# Antibody substitutions against a phage gp6-like head-tail connector protein

The target is a phage gp6-like head-tail connector protein from Bacillota.

Target sequence: MLTIEEVKQYLHLDSDAEDDYLRILILLAGEMCENYTRLAMPDELPESYKQAMLVCIGYFFEQRDGTKNGVPSIFYTLLRPYRKAAF

Starting antibody Fv, numbered sequentially along each chain: VH: QVQLVQSGAEVKKPGASVKVSCKASGYDILSYVLTWVRQAPGQGLEWMGWIIPYNGMTNYAQRLQGRVTMTTDTSTSTAYMELRSLRSDDTAVYYCARGLDLEDVKDGGQLDPWGQGTLVTVSS VL: DIQMTQSPSSLSASVGDRVTITCRASQSISKRLNWYQQKPGKAPKLLISAASTLQSGVPSRFSGSGSGTDFTLTISSLQPDDFATYYCQQASLLSQTFGQGTKLEIK

Modelled complex:
Amino acid sequence: MLTIEEVKQYLHLDSDAEDDYLRILILLAGEMCENYTRLAMPDELPESYKQAMLVCIGYFFEQRDGTKNGVPSIFYTLLRPYRKAAF
Amino acid sequence: QVQLVQSGAEVKKPGASVKVSCKASGYDILSYVLTWVRQAPGQGLEWMGWIIPYNGMTNYAQRLQGRVTMTTDTSTSTAYMELRSLRSDDTAVYYCARGLDLEDVKDGGQLDPWGQGTLVTVSS
Amino acid sequence: DIQMTQSPSSLSASVGDRVTITCRASQSISKRLNWYQQKPGKAPKLLISAASTLQSGVPSRFSGSGSGTDFTLTISSLQPDDFATYYCQQASLLSQTFGQGTKLEIK
Repeated sequence: MLTIEEVKQYLHLDSDAEDDYLRILILLAGEMCENYTRLAMPDELPESYKQAMLVCIGYFFEQRDGTKNGVPSIFYTLLRPYRKAAF
Repeated sequence: QVQLVQSGAEVKKPGASVKVSCKASGYDILSYVLTWVRQAPGQGLEWMGWIIPYNGMTNYAQRLQGRVTMTTDTSTSTAYMELRSLRSDDTAVYYCARGLDLEDVKDGGQLDPWGQGTLVTVSS
Repeated sequence: DIQMTQSPSSLSASVGDRVTITCRASQSISKRLNWYQQKPGKAPKLLISAASTLQSGVPSRFSGSGSGTDFTLTISSLQPDDFATYYCQQASLLSQTFGQGTKLEIK
């Protein structure tokens, strides 16, 4: 599980002012990962999976307009090894 | 008593815009996601998107991207949904509903309560 | 987007019957599924959250089950007040999708 402290470290945040928002972004990033991989999030996250979540959170933290098309392409690259085939 | 009260019915011509209001009372609007759902006459429910009133973050249904804007005025505890470039198939009842609790993100994302609905009719 | 397939689309039943309505998601949604009841001219009413959690004030004859892709709403002994349209909703933050609805009518 990605912790809020790991997210704050990634975003260089040093206060709790955004904590409720960051919890939403963690949940949203997890859903992005599950949608792409077509699998439930693993109980223990591989480092590349965690990095994909952090990339996604950083993008949403900067972008408030609801656009999903701009998620950095590295997100997909980091998750591709975990992706189940679509049928 | 938690309550969402919406603005009244509207009649619009194709190409116009509509802005529906949703006034919250009985709870802190900053603590919850606010969601918009519509229902065409005789049809099912269609999710339109949500807004986090706390910071203005939005997420819109892909089919409405580019035509919808959701905003809030936190000083009046009022949410707004604007739909532009209206077409006849935008005729629907528009609902606001209180969504995810920001302090308990383990919720199932349930919508409760709902506003009373706002009929928007788009006709020539 | 996650597709929600609800069945049946309509159902006729008698008071006292056991009724089962199903929803299938096109991919796993874990337990992020809610059930709503809607009567004509009214906003939907939340019955069940998180697949199986009965909401306060909802009669115990309503129950929900399922996880992953297959979910059911069950009314154990149908009452006159239960004739309505029922919707499932997958409740993810990325995209929320409702089933097309099940109209439950008196036989």

Every structure and outcome here is a computer prediction, and none is a laboratory measurement.

## Trial 1: heavy Y54->N and light L93->W

What happens with a smaller side chain in CDR-H2 and a larger one in CDR-L3?

Result: a large predicted loss. In the starting design, our incumbent, heavy Y54 rests on target Y21 and hydrogen-bonds to E18 and the A17 backbone. Light L93 packs against target L27 and L28, with a backbone hydrogen bond to E31. The variant has no reliable pose, and either substitution could be responsible.

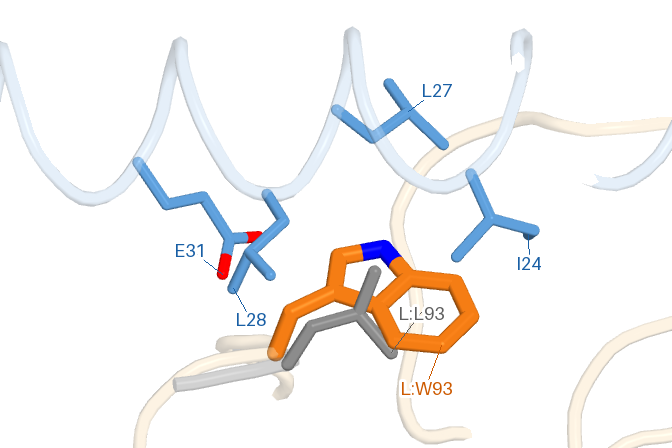
Light L93->W beside target I24, L27, L28 and E31, with the old side chain gray, the new one orange and target residues blue. Only one of the repeated predictions is pictured each time, with dashes for its possible hydrogen bonds; the text goes by what most predictions agree on, which may be fewer bonds.

## Trial 2: light L93->H

How does histidine compare with leucine here?

Result: predicted affinity is much lower. The variant cannot be placed with confidence, but this time the substitution stands alone. A flat, polar ring is probably a poor partner for the hydrophobic helix surface at target L27 and L28.

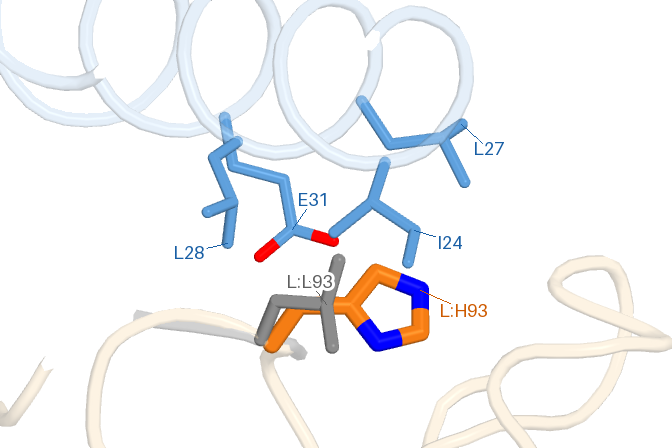
Light L93->H with target I24, L27, L28 and E31.

## Trial 3: heavy N55->D

What does a negative charge do in CDR-H2?

Result: the variant is predicted to bind more weakly. Heavy N55 lies against target Y21, and no dependable pose emerges with aspartate. Since the shapes are similar, charge is the likely cause, perhaps because this stretch of target already carries the acidic E18 and D20.

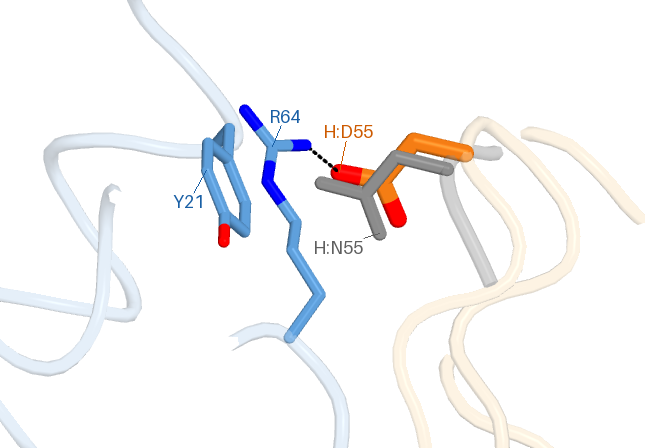
Heavy N55->D with target Y21 and R64.

## Trial 4: light L94->F

How does an aromatic ring fare at this CDR-L3 position?

Result: a predicted loss. Like leucine, phenylalanine packs against target L28, E31 and M32. It adds F60 and T67 but gives up K68 and the backbone hydrogen bond to E31. Elsewhere some contacts form, while heavy Y54 loses its bond to target E18, heavy N55 leaves Y21 and heavy M57 leaves L25. The ring may be shifting the whole antibody.

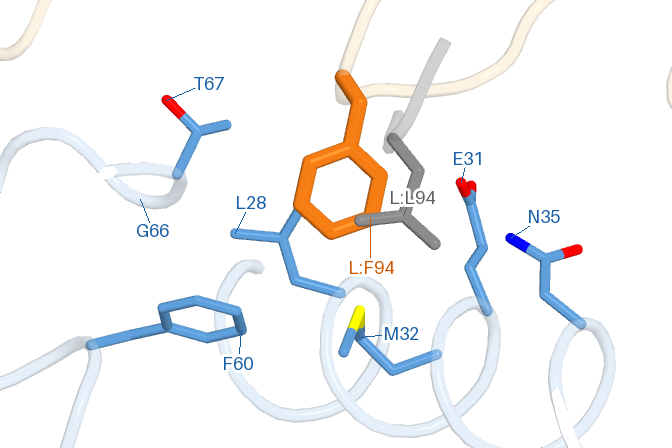
Light L94->F with target L28, E31, M32, N35, F60, G66 and T67.

## Trial 5: heavy T58->Y and light R32->Y

What comes of adding a tyrosine to each chain?

Result: predicted affinity falls sharply. In the incumbent, heavy T58 makes backbone-to-backbone hydrogen bonds with target loop residues R64 and G66, and light R32 forms a salt bridge with target E34. Tyrosine cannot replace that charge, but the variant's pose is uncertain and neither substitution can be singled out.

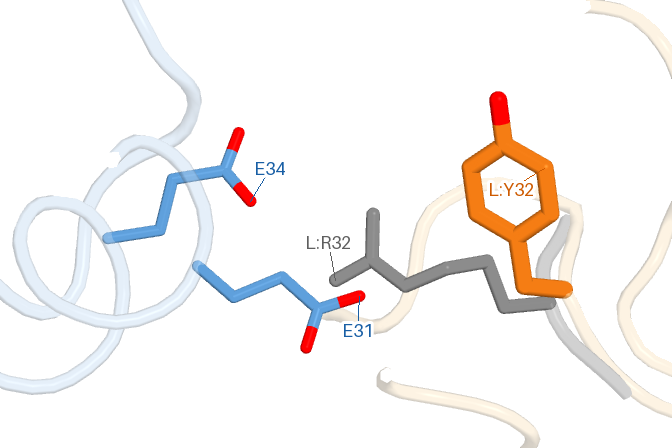
Light R32->Y with target E31 and E34, the variant overlaid on the incumbent's pose.

## Trial 6: heavy Y54->R and heavy M57->D

How does CDR-H2 respond to a pair of opposite charges?

Result: predicted affinity is lower, with no trustworthy pose. Heavy M57 normally lies against target Y21, L25 and R64. A short, charged aspartate would plausibly cover that partly hydrophobic patch poorly, though replacing heavy Y54 may also contribute.

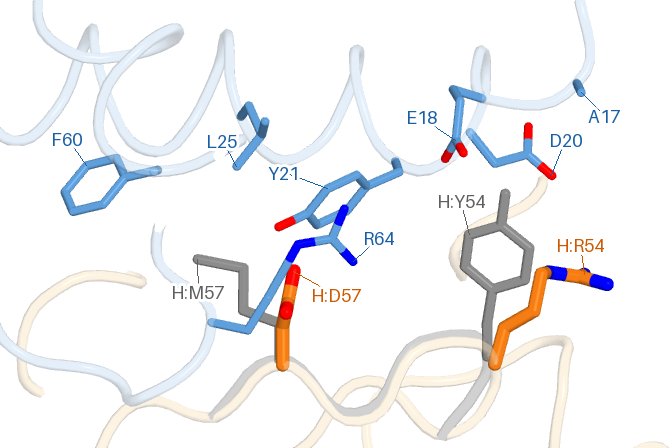
Heavy M57->D and Y54->R overlaid on the incumbent's pose, with target A17, E18, D20, Y21, L25, F60 and R64.

## Trial 7: light S92->A, light L93->Y and light L94->I

What follows from changing three neighbors in CDR-L3?

Result: a large predicted loss, and the binding pose is unresolved. Light S92 only grazes target E31, whereas both leucines sit firmly against the helix. Disturbing them is the likelier explanation, although the substitutions are not tested separately.

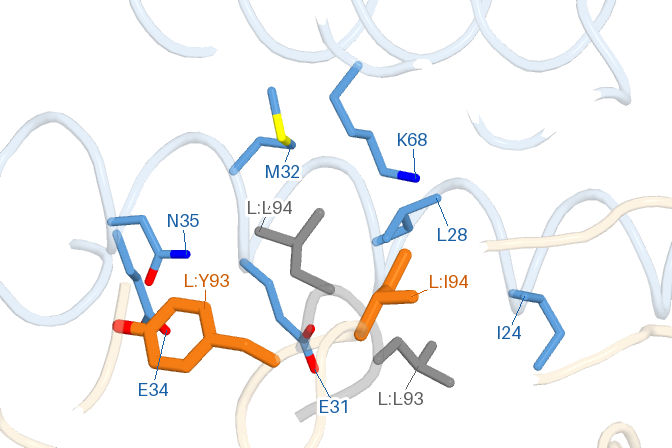
Light L94->I and L93->Y overlaid on the incumbent's pose, with target I24, L28, E31, M32, E34, N35 and K68.

## Trial 8: heavy Y54->V

What happens when valine replaces this tyrosine?

Result: predicted affinity is about unchanged, so the incumbent stays. Valine keeps none of tyrosine's contacts with target A17, E18 and Y21. Heavy T58 also loses its bond to target G66, while heavy V105 gains packing on target L27. Heavy Y54 appears dispensable despite its contacts, which points toward light L93->W as the problem in trial 1.

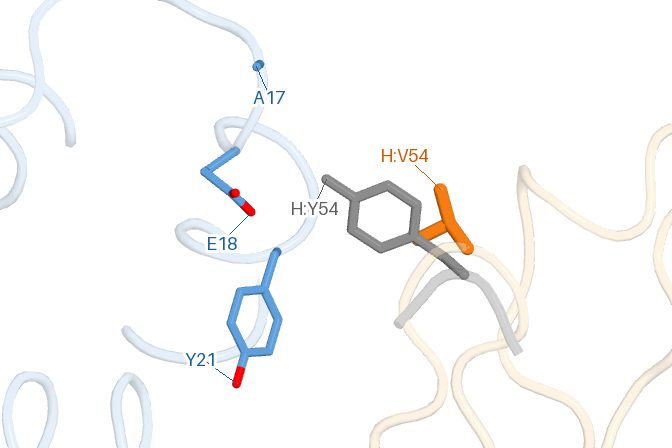
Heavy Y54->V with target A17, E18 and Y21.

## Trial 9: heavy I52->F and light R32->K

How does a larger hydrophobic residue combine with a different positive one?

Result: no clear predicted change, and neither substitution is kept. Heavy F52 retains isoleucine's packing on target Y21 and I24 and adds D20. Light K32 merely brushes target E31 and E34, losing the salt bridge, and heavy Y54 and V105 shed contacts too. Gains and losses may cancel.

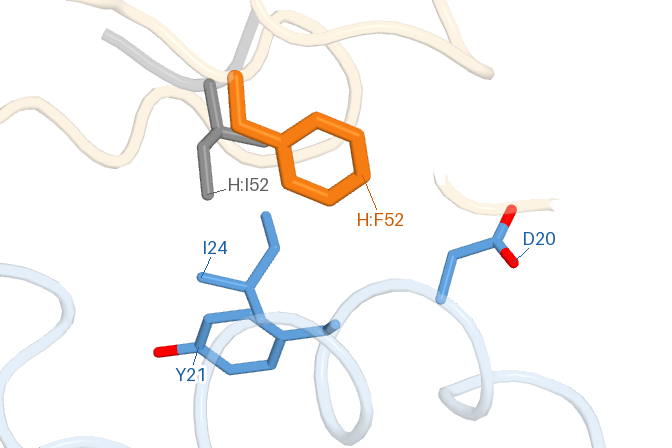
Heavy I52->F with target D20, Y21 and I24.

## Trial 10: heavy N55->G and heavy N59->G

What does removing two CDR-H2 side chains do?

Result: the variant is predicted to bind about as tightly as the incumbent, which stays. Heavy G55 leaves target Y21 and only skims R64. Heavy G59 loses a faint contact with target G66 and K68, and light Q27 loses its hydrogen bond to target N35. Neither asparagine seems essential, suggesting that trial 3 suffered from the added charge.

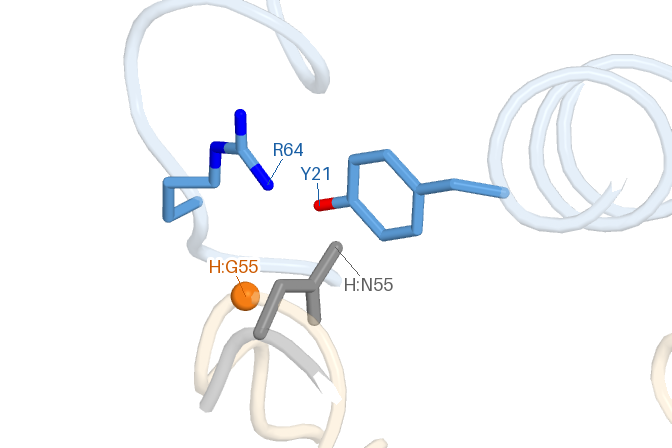
Heavy N55->G with target Y21 and R64.

## Trial 11: light L93->P

How does proline fare in CDR-L3?

Result: predicted binding is far weaker, with no convincing pose. Proline restricts the backbone and lacks an amide hydrogen, so it could disrupt the bond to target E31. It also has less reach toward L27 and L28. Together with the histidine result, this suggests the site needs leucine's shape as well as its hydrophobicity.

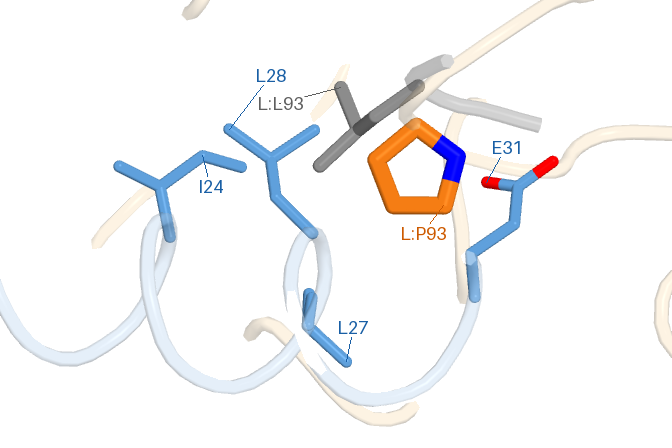
Light L93->P with target I24, L27, L28 and E31.

## Trial 12: light L33->F

What does a bulkier side chain do in CDR-L1?

Result: a predicted gain, and this variant becomes the incumbent. Neither residue touches the target consistently. Heavy V105 gains packing on target L27, while light Q27 loses its bond to target N35. These contacts do not explain the gain; an indirect effect on loop position is possible.

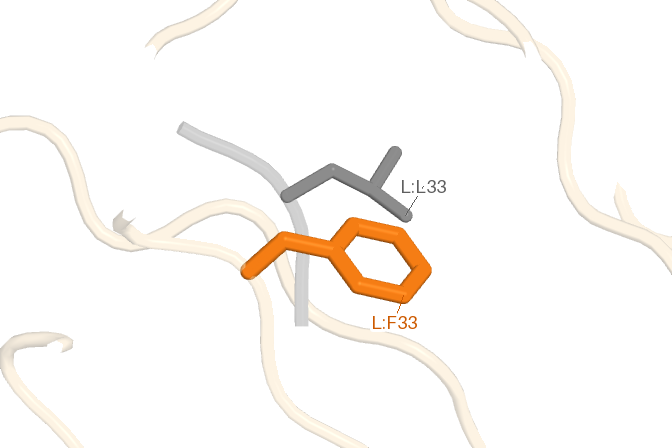
Light L33->F, with no target residue close enough to draw.

## Trial 13: heavy E103->K and light S92->L

What comes of reversing a CDR-H3 charge while enlarging a CDR-L3 residue?

Result: predicted affinity is higher, and both substitutions enter the incumbent. Heavy E103 puts a negative charge near target D20, and lysine turns that likely repulsion into a salt bridge. Light L92 packs against target E31, which serine hardly reaches. Heavy T58 loses its backbone bond to target R64. Either substitution, or both, could supply the gain.

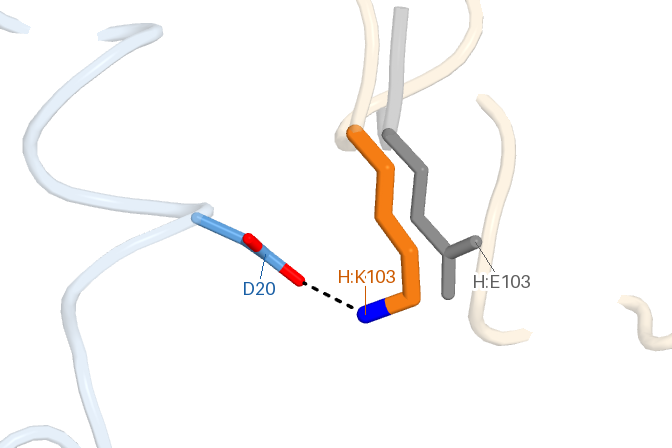
Heavy E103->K with target D20.

## Trial 14: light Q27->E, light L93->S and light L94->I

How do an acid, a small polar residue and a leucine isomer work together?

Result: a steep predicted loss, without a reliable pose. In the incumbent, light Q27 is only marginally in contact with target N35, while light L93 and L94 cover L27, L28, E31, M32 and N35. Serine would leave part of that surface uncovered, a likely but unisolated cause.

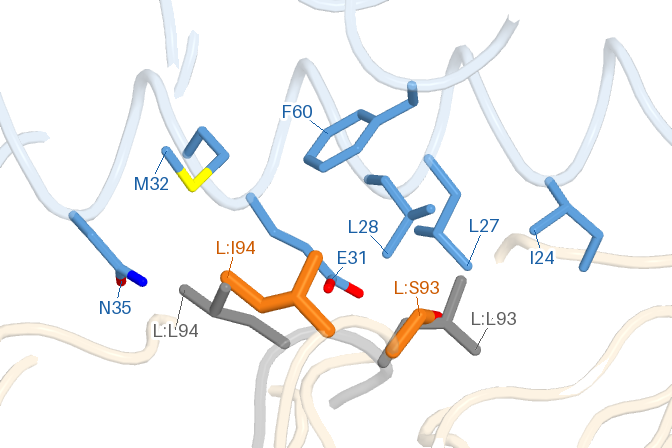
Light L94->I and L93->S with target I24, L27, L28, E31, M32, N35 and F60.

## Trial 15: heavy L102->K, heavy V105->S and light L92->I

What happens with a more polar CDR-H3 and an isoleucine in CDR-L3?

Result: the variant is predicted to bind much more weakly. Heavy K102 trades packing on target I24 for a salt bridge with D20. Heavy S105 keeps only a glancing contact with target L27, and light I92 loosens against target E31. Heavy W50 gains packing on target L28, yet the new contacts apparently cannot repay the lost ones.

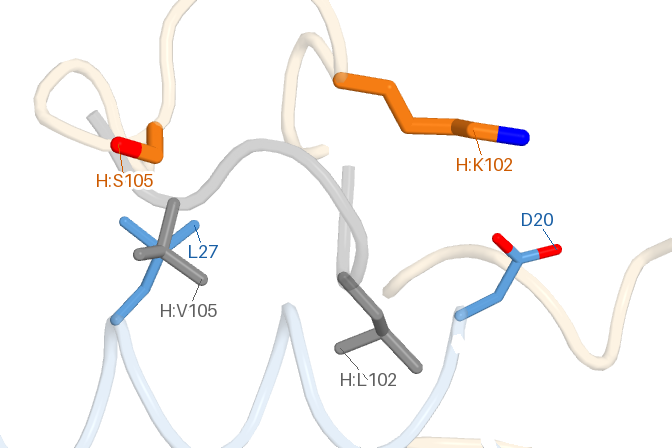
Heavy L102->K and V105->S with target D20 and L27, the old binder overlaid on the new pose.

## Trial 16: heavy L102->D and light R32->Y

How does an acid in CDR-H3 pair with a tyrosine in CDR-L1?

Result: predicted affinity is far lower, and the pose is uncertain. Aspartate would replace a hydrophobic partner for target I24 and bring negative charge near D20. Light R32 now only grazes target L27, but its replacement also features in the trial 5 loss, so both remain suspects.

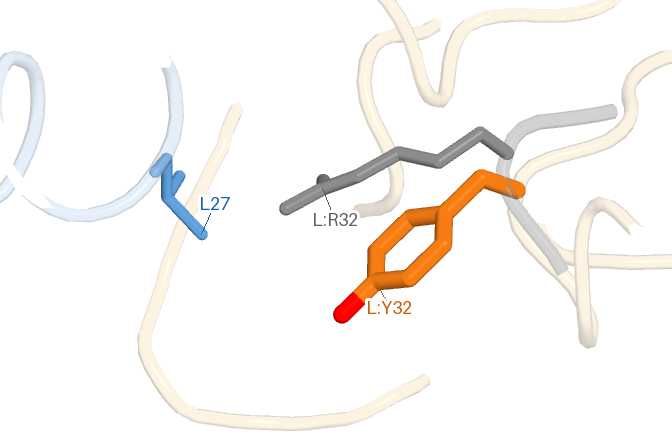
Light R32->Y with target L27, the variant overlaid on the incumbent's pose.

## Trial 17: heavy N55->Q and light L93->Y

What do a longer amide and an aromatic ring do together?

Result: a large predicted loss. Heavy Q55 stays on target Y21 and adds hydrogen bonds to E18 and R64. Light Y93 packs on target E31 and hydrogen-bonds to E34, but abandons L27, L28 and the backbone bond to E31. Light L92 and L94 also lose packing. The new polar contacts probably cannot replace the leucine's fit.

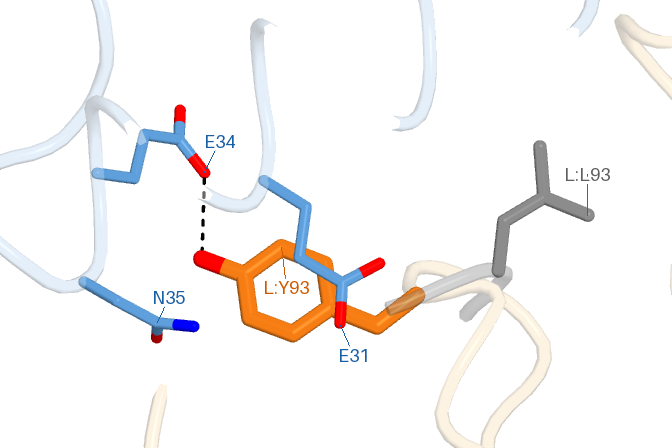
Light L93->Y with target E31, E34 and N35, the old binder overlaid on the new pose.

## Trial 18: heavy T58->Y, heavy L102->F and light S30->R

How do two aromatic residues combine with an added positive charge?

Result: the variant is predicted to bind more tightly and becomes the incumbent. Where threonine only skims the target loop, heavy Y58 packs on R64 and D65 and restores backbone bonds to R64 and G66. Heavy F102 keeps target I24 and adds D20. Light R30 forms a salt bridge with target E34, where serine has no steady contact, and heavy N55 gains a hydrogen bond to target Y21. The credit cannot be divided, but heavy Y58 is tolerated here, casting more suspicion on light R32->Y in trial 5.

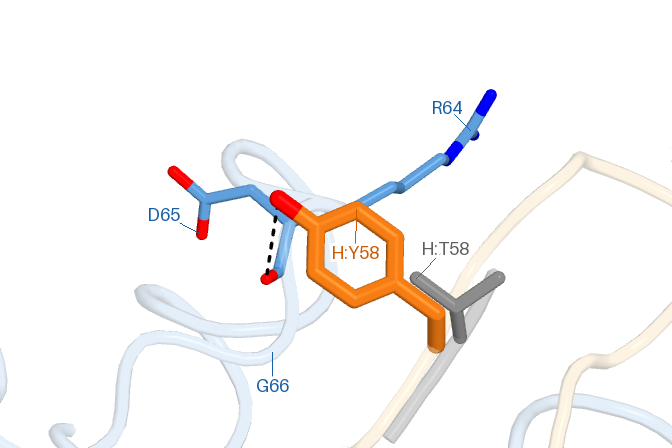
Heavy T58->Y with target R64, D65 and G66.

## The final design

The best design carries heavy T58->Y, L102->F and E103->K with light S30->R, L33->F and S92->L. Its predicted affinity is far higher than at the start, and the modelled interface is moderately confident.

Final sequence: VH: QVQLVQSGAEVKKPGASVKVSCKASGYDILSYVLTWVRQAPGQGLEWMGWIIPYNGMYNYAQRLQGRVTMTTDTSTSTAYMELRSLRSDDTAVYYCARGLDFKDVKDGGQLDPWGQGTLVTVSS VL: DIQMTQSPSSLSASVGDRVTITCRASQSIRKRFNWYQQKPGKAPKLLISAASTLQSGVPSRFSGSGSGTDFTLTISSLQPDDFATYYCQQALLLSQTFGQGTKLEIK

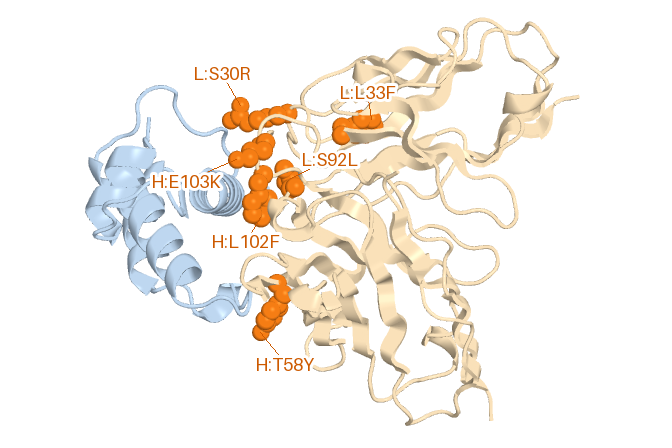
The final complex, with the target pale blue, the binder pale orange and side chains that differ from the start as orange spheres.

## What this target wants from a binder

The predictions favor close hydrophobic packing along the target helix. Leucines at light 93 and 94 cover target L27, L28 and M32 while their backbone bonds to E31. Every variant replacing either fares worse. Heavy L100, F102 and V105 cover target I24, and heavy M57 lies over Y21, L25 and F60.

Around that core, the predictions favor positive residues facing acids: heavy K103 at target D20 and light R30 at target E34. Light L92 against target E31 and heavy Y58 along the R64 to G66 loop also belong to improved designs, though all four arrive in combinations. Light F33 helps on its own without a steady target contact. Heavy 54 and 59 seem more forgiving.

The predictions disfavor aromatic, polar or proline replacements at light 93, phenylalanine at light 94 and aspartate at heavy 55. With less certainty, they also disfavor charge at heavy 57 or 102 and tyrosine at light 32. Above all, they favor keeping hydrophobic packing over trading it for a new hydrogen bond or salt bridge.